# Reshaping a minibinder against interleukin-1 alpha

The target is the inflammatory cytokine interleukin-1 alpha from Macaca fascicularis: SAPFSFLSNMTYHFIRIIKHEFILNDTLNQTIIRANDQYLTAAAIHNLDEAVKFDMGAYTSSKDDTKVPVILRISKTQLYVSAQDEDQPVLLKEMPEIPKTITGSETNFLFFWETHGTKNYFISVAHPNLFIATKHDNWVCLAKGLPSITDFQILENQA

The starting design is a 71-residue minibinder: MTDEDFERGVADLEGDGAEPIFALIRLAQRFPDNPRFWRYLERNKGKLNASDQRFLFRLARARRAMARAAQ

The predicted pose of the binder on its target:
Amino acid sequence: SAPFSFLSNMTYHFIRIIKHEFILNDTLNQTIIRANDQYLTAAAIHNLDEAVKFDMGAYTSSKDDTKVPVILRISKTQLYVSAQDEDQPVLLKEMPEIPKTITGSETNFLFFWETHGTKNYFISVAHPNLFIATKHDNWVCLAKGLPSITDFQILENQA
Amino acid sequence: MTDEDFERGVADLEGDGAEPIFALIRLAQRFPDNPRFWRYLERNKGKLNASDQRFLFRLARARRAMARAAQ
Repeated sequence: SAPFSFLSNMTYHFIRIIKHEFILNDTLNQTIIRANDQYLTAAAIHNLDEAVKFDMGAYTSSKDDTKVPVILRISKTQLYVSAQDEDQPVLLKEMPEIPKTITGSETNFLFFWETHGTKNYFISVAHPNLFIATKHDNWVCLAKGLPSITDFQILENQA
Repeated sequence: MTDEDFERGVADLEGDGAEPIFALIRLAQRFPDNPRFWRYLERNKGKLNASDQRFLFRLARARRAMARAAQ
């Protein structure tokens, strides 16, 4: 084989869930909520019960210590955020458990978590020029940046 | 990044009750070349199991090198 000629042989190994039941808000004060069984949307909400609560699972990369690959699961479910192509909504896909090892097409479930100042970004591992993004009252998608909003606050689920 | 920003960052994470691994990863991303972060990491590493420590120290060292290279 010629695995290093394609860089596609990056392998990611699950460490553990590093944060439970958090909420994501964009810089327009919209919160990520369920649109339906498959999609997420951003909307201003009055009731925190509407907010999706996420769990964040961290992975190691076999070759890049500067990155923090993460998987995003809806808390208390087996639904995981999965990348699609540019400007398509992210999908909620069911898996029986968090994968111990991710490679190939399963990298659609992985995002590089980056923090700059107080803001957080989630860069698709499968599409590394694209970010999880929102627009006003629209489905959560992947985008390069403006006019879509790619920076988020991670908020604790309030009791 | 300022020492005040670091102290505020720590206070926010501790106020939220963040798990040590999440808090330390976030601080490593924000303040990888700040000596206060490295002292905080050394003081808190005992809250982590061995594999978490290996991951976190690799991340923190790599981010510090990256930050220094960008200067």

The site spans several target strands and their neighbouring loops. Binder helix 2 lies against target I18, M56 and the stretch around W113, while helix 4 covers target I15 and the loop from D65 to V68. Acidic binder residues pair with target R16.

All structures and changes in binding here are computed, not measured. Each mutant is built on the current lead, initially the starting design, and compared with it.

## E19D + S51E

Binder E19, in a loop, forms a salt bridge with target R16, while S51 on helix 4 has no lasting target contact. What comes of shortening one and charging the other?

Prediction: The ranking is about the same, and the lead stays. D19 keeps the bridge and E51 finds no steady partner, which may explain the tie.

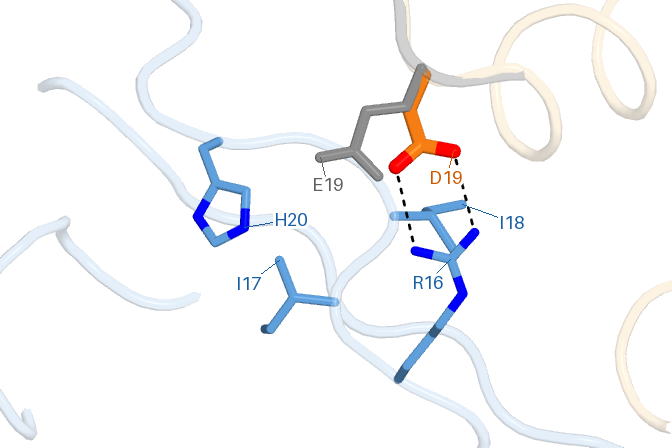
E19D is shown with the old side chain in gray, the new one in orange, and target R16, I17, I18 and H20 in blue. The close-ups each come from a single predicted structure, whose polar contacts are dashed; only those that persist from model to model count as bonds in the text.

## R63N + M66T

On helix 4, R63 hydrogen-bonds to the backbone of target T66 and pairs with target E114. Both R63 and M66 also rest against that threonine. How do smaller, neutral polar residues fare?

Prediction: The mutant ranks far worse and is dropped. No reliable bound arrangement emerges. Losing the arginine's reach and charge is a plausible cause, but neither replacement is tested alone.

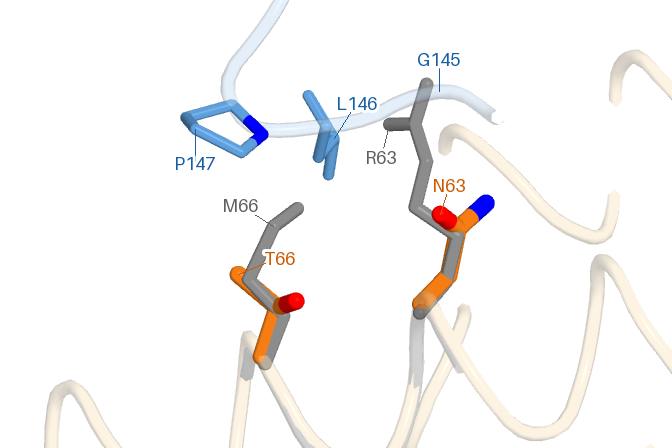
R63N + M66T appears near target G145, L146 and P147, with the old binder laid onto the new pose.

## E19D

What if binder E19, the partner of target R16, is shortened on its own?

Prediction: Expected affinity is essentially unchanged, so the lead stands. Aspartate forms the same salt bridge, suggesting that either acid can reach from this loop.

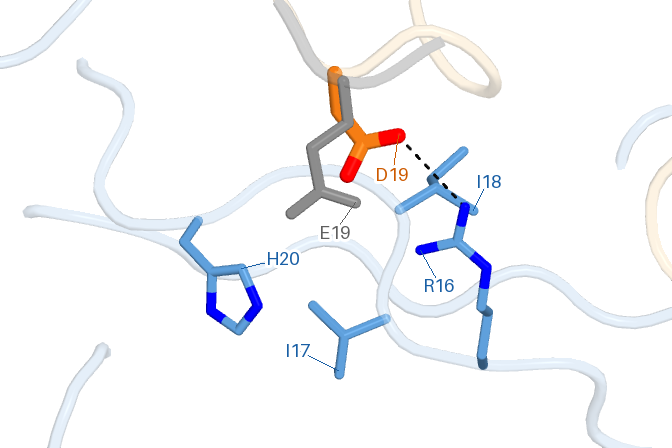
E19D is shown beside target R16, I17, I18 and H20.

## I21L + Q29M + R58K

On helix 2, I21 touches target R16 and I18, while Q29 lies against target E114 and T115 and hydrogen-bonds to the latter's backbone. R58 on helix 4 meets target D65. What does replacing all three do?

Prediction: This is a predicted loss, and nothing is kept. L21 touches only target I18, M29 sits against W113 and T115, and K58 still meets D65. Methionine cannot reproduce glutamine's hydrogen bond, which may contribute, though the replacements are not separated here.

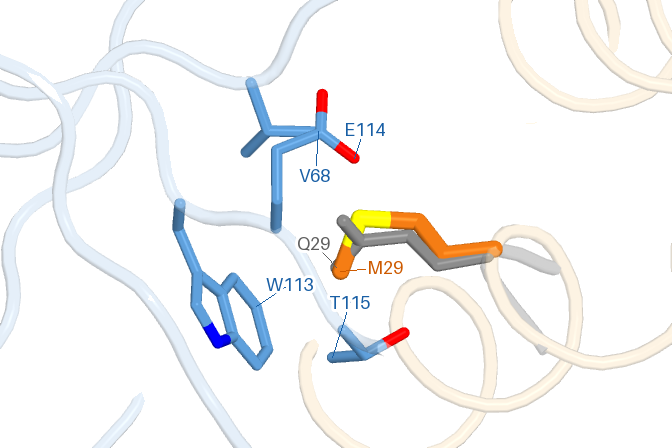
Q29M is shown among target V68, W113, E114 and T115.

## G9M + E19D + R26V

G9 on helix 1 has no regular target partner, and E19 pairs with target R16. R26 on helix 2 leans on target W113 and hydrogen-bonds to the T118 backbone. How does this trio of replacements rank?

Prediction: It ranks better and becomes the current lead. M9 reaches target G117, D19 keeps its bridge, and V26 stays against W113 without the hydrogen bond. Since E19D alone is neutral, the predicted gain probably comes from nonpolar packing at position 9, position 26 or both.

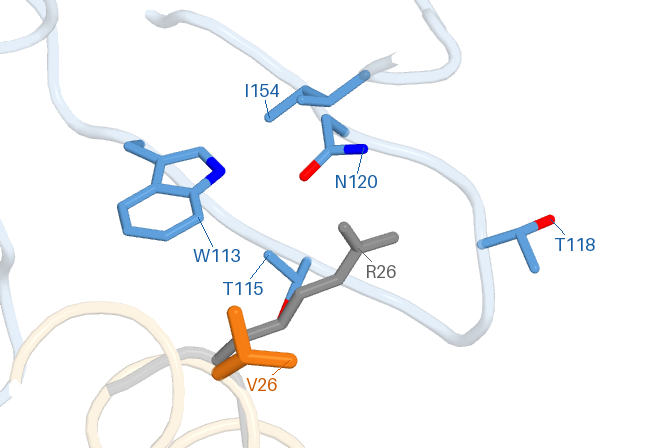
R26V is shown with target W113, T115, T118, N120 and I154.

## F55W

F55 on helix 4 nestles among target I15, T60 and V68. What does a larger aromatic side chain change?

Prediction: The ranking barely moves, and F55 stays. W55 touches only target I15, and the bridge from binder D19 to target R16 disappears, while binder I25 gains contact with I18. These shifts do not readily explain a tie.

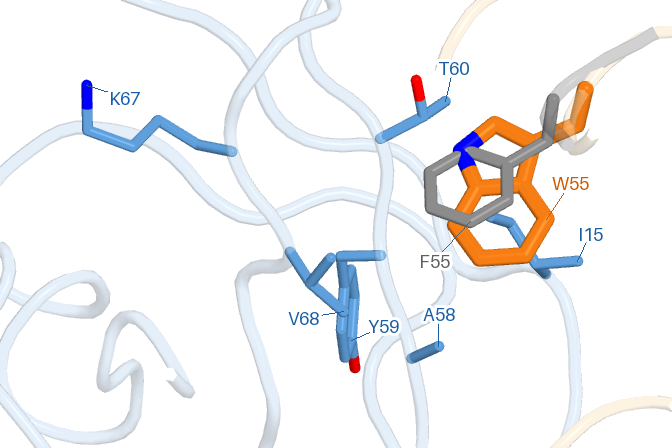
F55W is shown with target residues including I15, T60 and V68.

## I21L

Binder I21 lies against target R16 and I18. Does moving its side-chain branch matter?

Prediction: The replacement is expected to enhance affinity and joins the lead. L21 keeps both partners, while binder D19 now touches target I18 and binder Q29 hydrogen-bonds to the W113 backbone. Leucine generally suits helices better and may seat helix 2 more comfortably. Its earlier appearance in a losing mutant could reflect its companions or the different background.

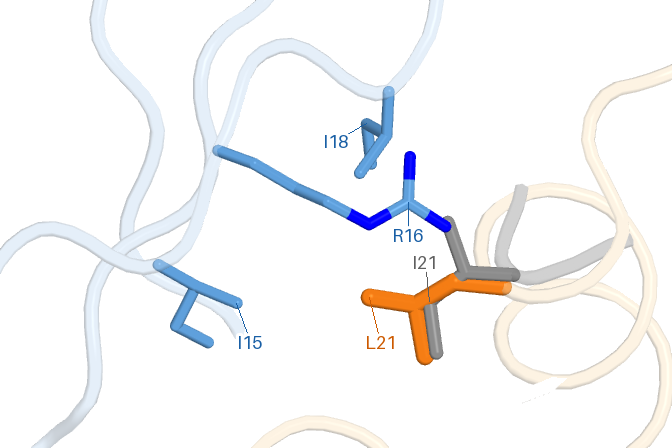
I21L is shown next to target I15, R16 and I18.

## D16H + D52W + L59Q

Binder D16 on helix 1 sits near the similarly charged target E156. On helix 4, D52 forms a salt bridge with target R16, and L59 covers target T66 and V68. What follows when all three change character?

Prediction: A large predicted loss rules this mutant out, and the binder cannot be placed with confidence. Removing a salt bridge and making a hydrophobic contact polar could both hurt, but each replacement's share is unknown.

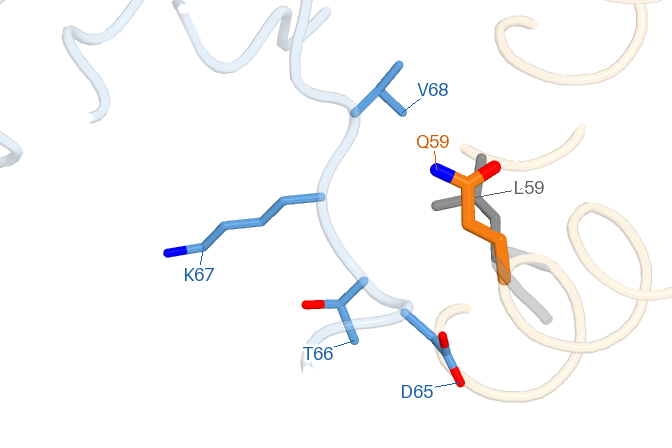
L59Q is shown with target D65, T66, K67 and V68.

## Q29R + M66Y

Binder Q29 hydrogen-bonds to the backbone at target W113 and T115, and binder M66 touches target T66. How are bulkier residues received?

Prediction: The pair is expected to reduce affinity and is set aside. R29 keeps the W113 bond and gains a salt bridge with target E114, but loses the T115 bond. Y66 still meets target T66. The new charge pair may not repay the lost bond, or tyrosine may fit less well.

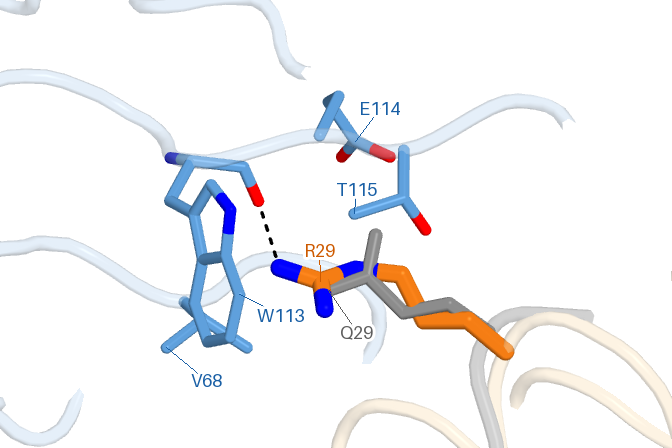
Q29R is shown beside target V68, W113, E114 and T115.

## Q29L + R58N

Binder Q29 bonds to the target backbone, and R58 rests on target D65. What happens with leucine and asparagine in their places?

Prediction: The mutant ties with the current lead, which stays. L29 trades its hydrogen bonds for packing against target V68 and T115, and N58 still reaches D65. Nonpolar contact may compensate for the missing bonds.

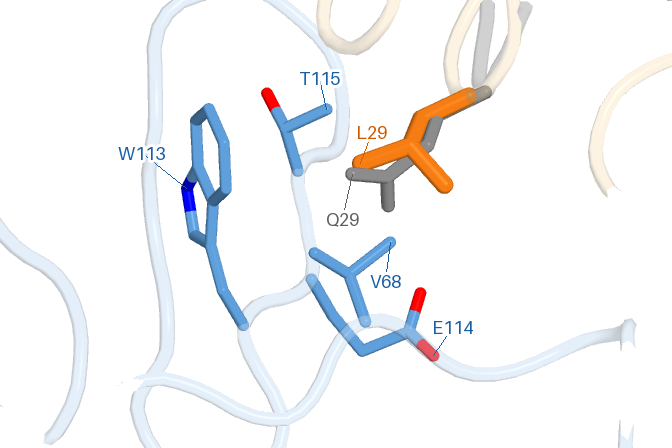
Q29L is shown among target V68, W113, E114 and T115.

## R30N + A60I + A62R

R30 on helix 2 touches target H116. On helix 4, A60 makes no consistent target contact, and A62 faces target D65 and T66. What is the effect of changing them together?

Prediction: There is no clear change, and none is carried forward. N30 keeps the H116 contact and hydrogen-bonds to target T115 and the G117 backbone. R62 adds a salt bridge with D65, while I60 remains unengaged. Binder L21 loses touch with target R16, but the contacts leave the tie largely unexplained.

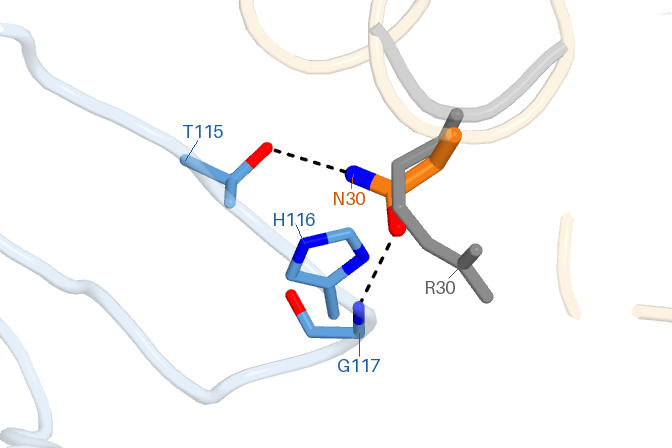
R30N is shown with target T115, H116 and G117.

## D16R + D52E

Binder D16 lies near the negative charge of target E156, and D52 pairs with target R16. What if the first reverses charge and the second grows longer?

Prediction: The mutant ranks about level, leaving the lead in place. The new arginine forms a salt bridge with E156, and E52 keeps its bridge while reaching target I15. Surface charge pairs compete with water, which may limit their value here.

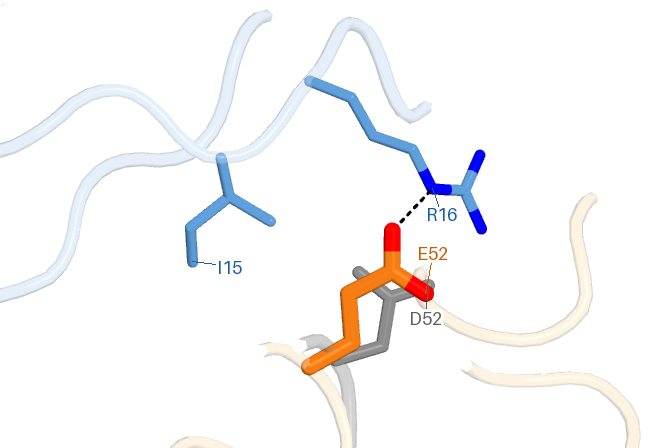
D52E is shown beside target I15 and R16.

## R30N + D52E

Binder R30 rests on target H116, and D52 bridges to target R16. How do these replacements behave without their earlier companions?

Prediction: Together they give a predicted gain and form the new lead. N30 again bonds to target T115 and the G117 backbone, and E52 adds contact with I15. Both plausibly improve the fit, though neither is isolated. Their former companions may have masked a benefit, or the two may work best together.

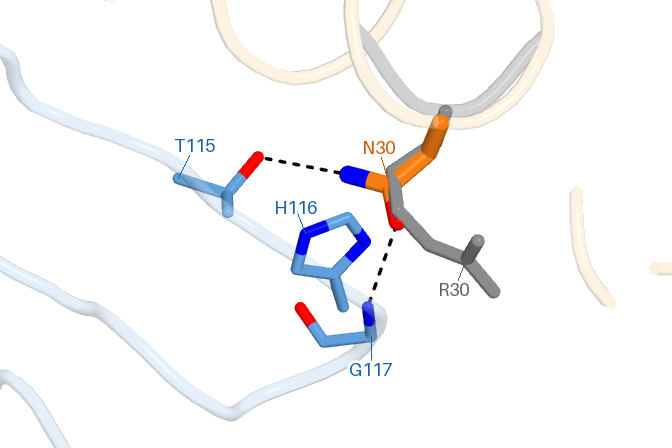
R30N is shown against target T115, H116 and G117.

## N30L

Binder N30 touches target H116 and hydrogen-bonds to the residues on either side. How does a nonpolar residue of similar size compare?

Prediction: Modelled affinity holds about steady, and N30 is retained. L30 lies against target T115, H116 and G117, suggesting that close packing can stand in for hydrogen bonding here.

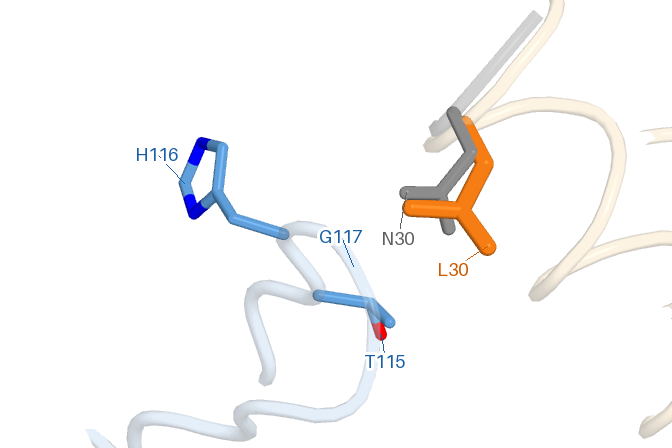
N30L is shown with target T115, H116 and G117.

## E52D + M66A

Binder E52 contacts target I15 and R16, and binder M66 touches target T66. What does trimming both do?

Prediction: The result is another tie, so the lead is unchanged. D52 keeps the salt bridge but loses I15, and A66 has no stable target contact. Both lost contacts appear dispensable. This hints that R30N matters more than D52E in their joint gain, and R63N more than M66T in their joint loss.

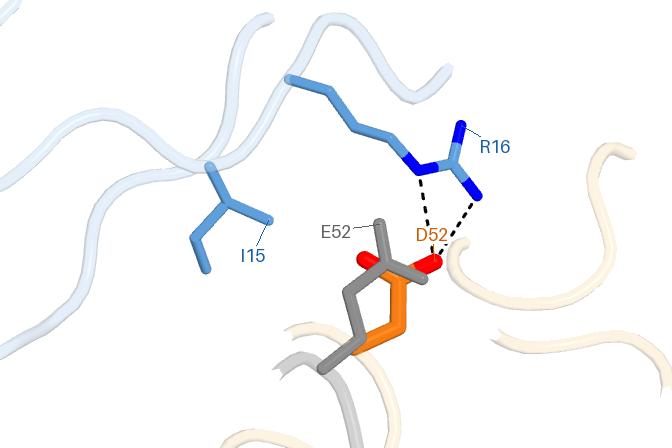
E52D is shown next to target I15 and R16.

## The final design and what the predictions favor

The best design carries G9M + E19D + I21L + R26V + R30N + D52E: MTDEDFERMVADLEGDGADPLFALIVLAQNFPDNPRFWRYLERNKGKLNASEQRFLFRLARARRAMARAAQ

It ranks far better than the start, and its interface is predicted with confidence.

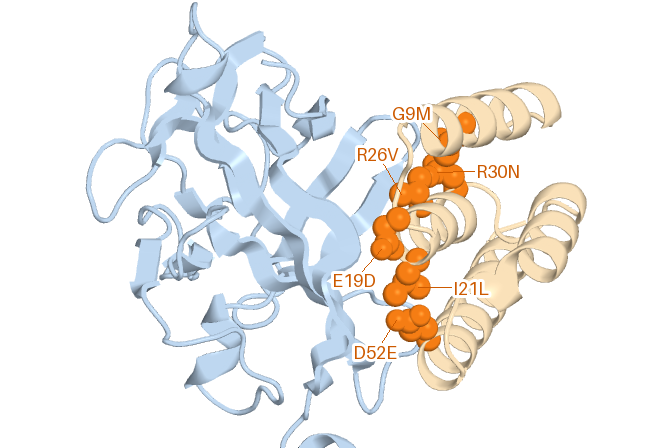
The final complex is shown with the target in pale blue, the binder in pale orange, and side chains that differ from the start as orange spheres.

The predictions favor a hydrophobic centre. Binder L21, F22, I25 and V26 cover the patch around target I18, M56 and W113, while F55 and L59 meet around target V68 and M9 reaches G117. Leucine is preferred to isoleucine at position 21. F22 and I25 are never varied, so their importance is inferred from contacts alone.

Around that centre, the favored binder has acids of either length at positions 19 and 52 facing target R16, and an arginine at 63 linking target E114 with the T66 backbone. Glutamine at 29 and asparagine at 30 hydrogen-bond along target W113 to G117, although leucine appears tolerated at either position. Binder positions 58 and 66 seem less demanding.

The combinations to avoid are those that remove binder R63, or give up both the acid at 52 and the leucine at 59. Methionine and arginine at 29 also appear only in losing mutants, though all these warnings come from grouped replacements. Extra salt bridges bring no predicted gain in the mutants that add them, so the predictions favor close packing and well-placed polar groups over additional charge pairs.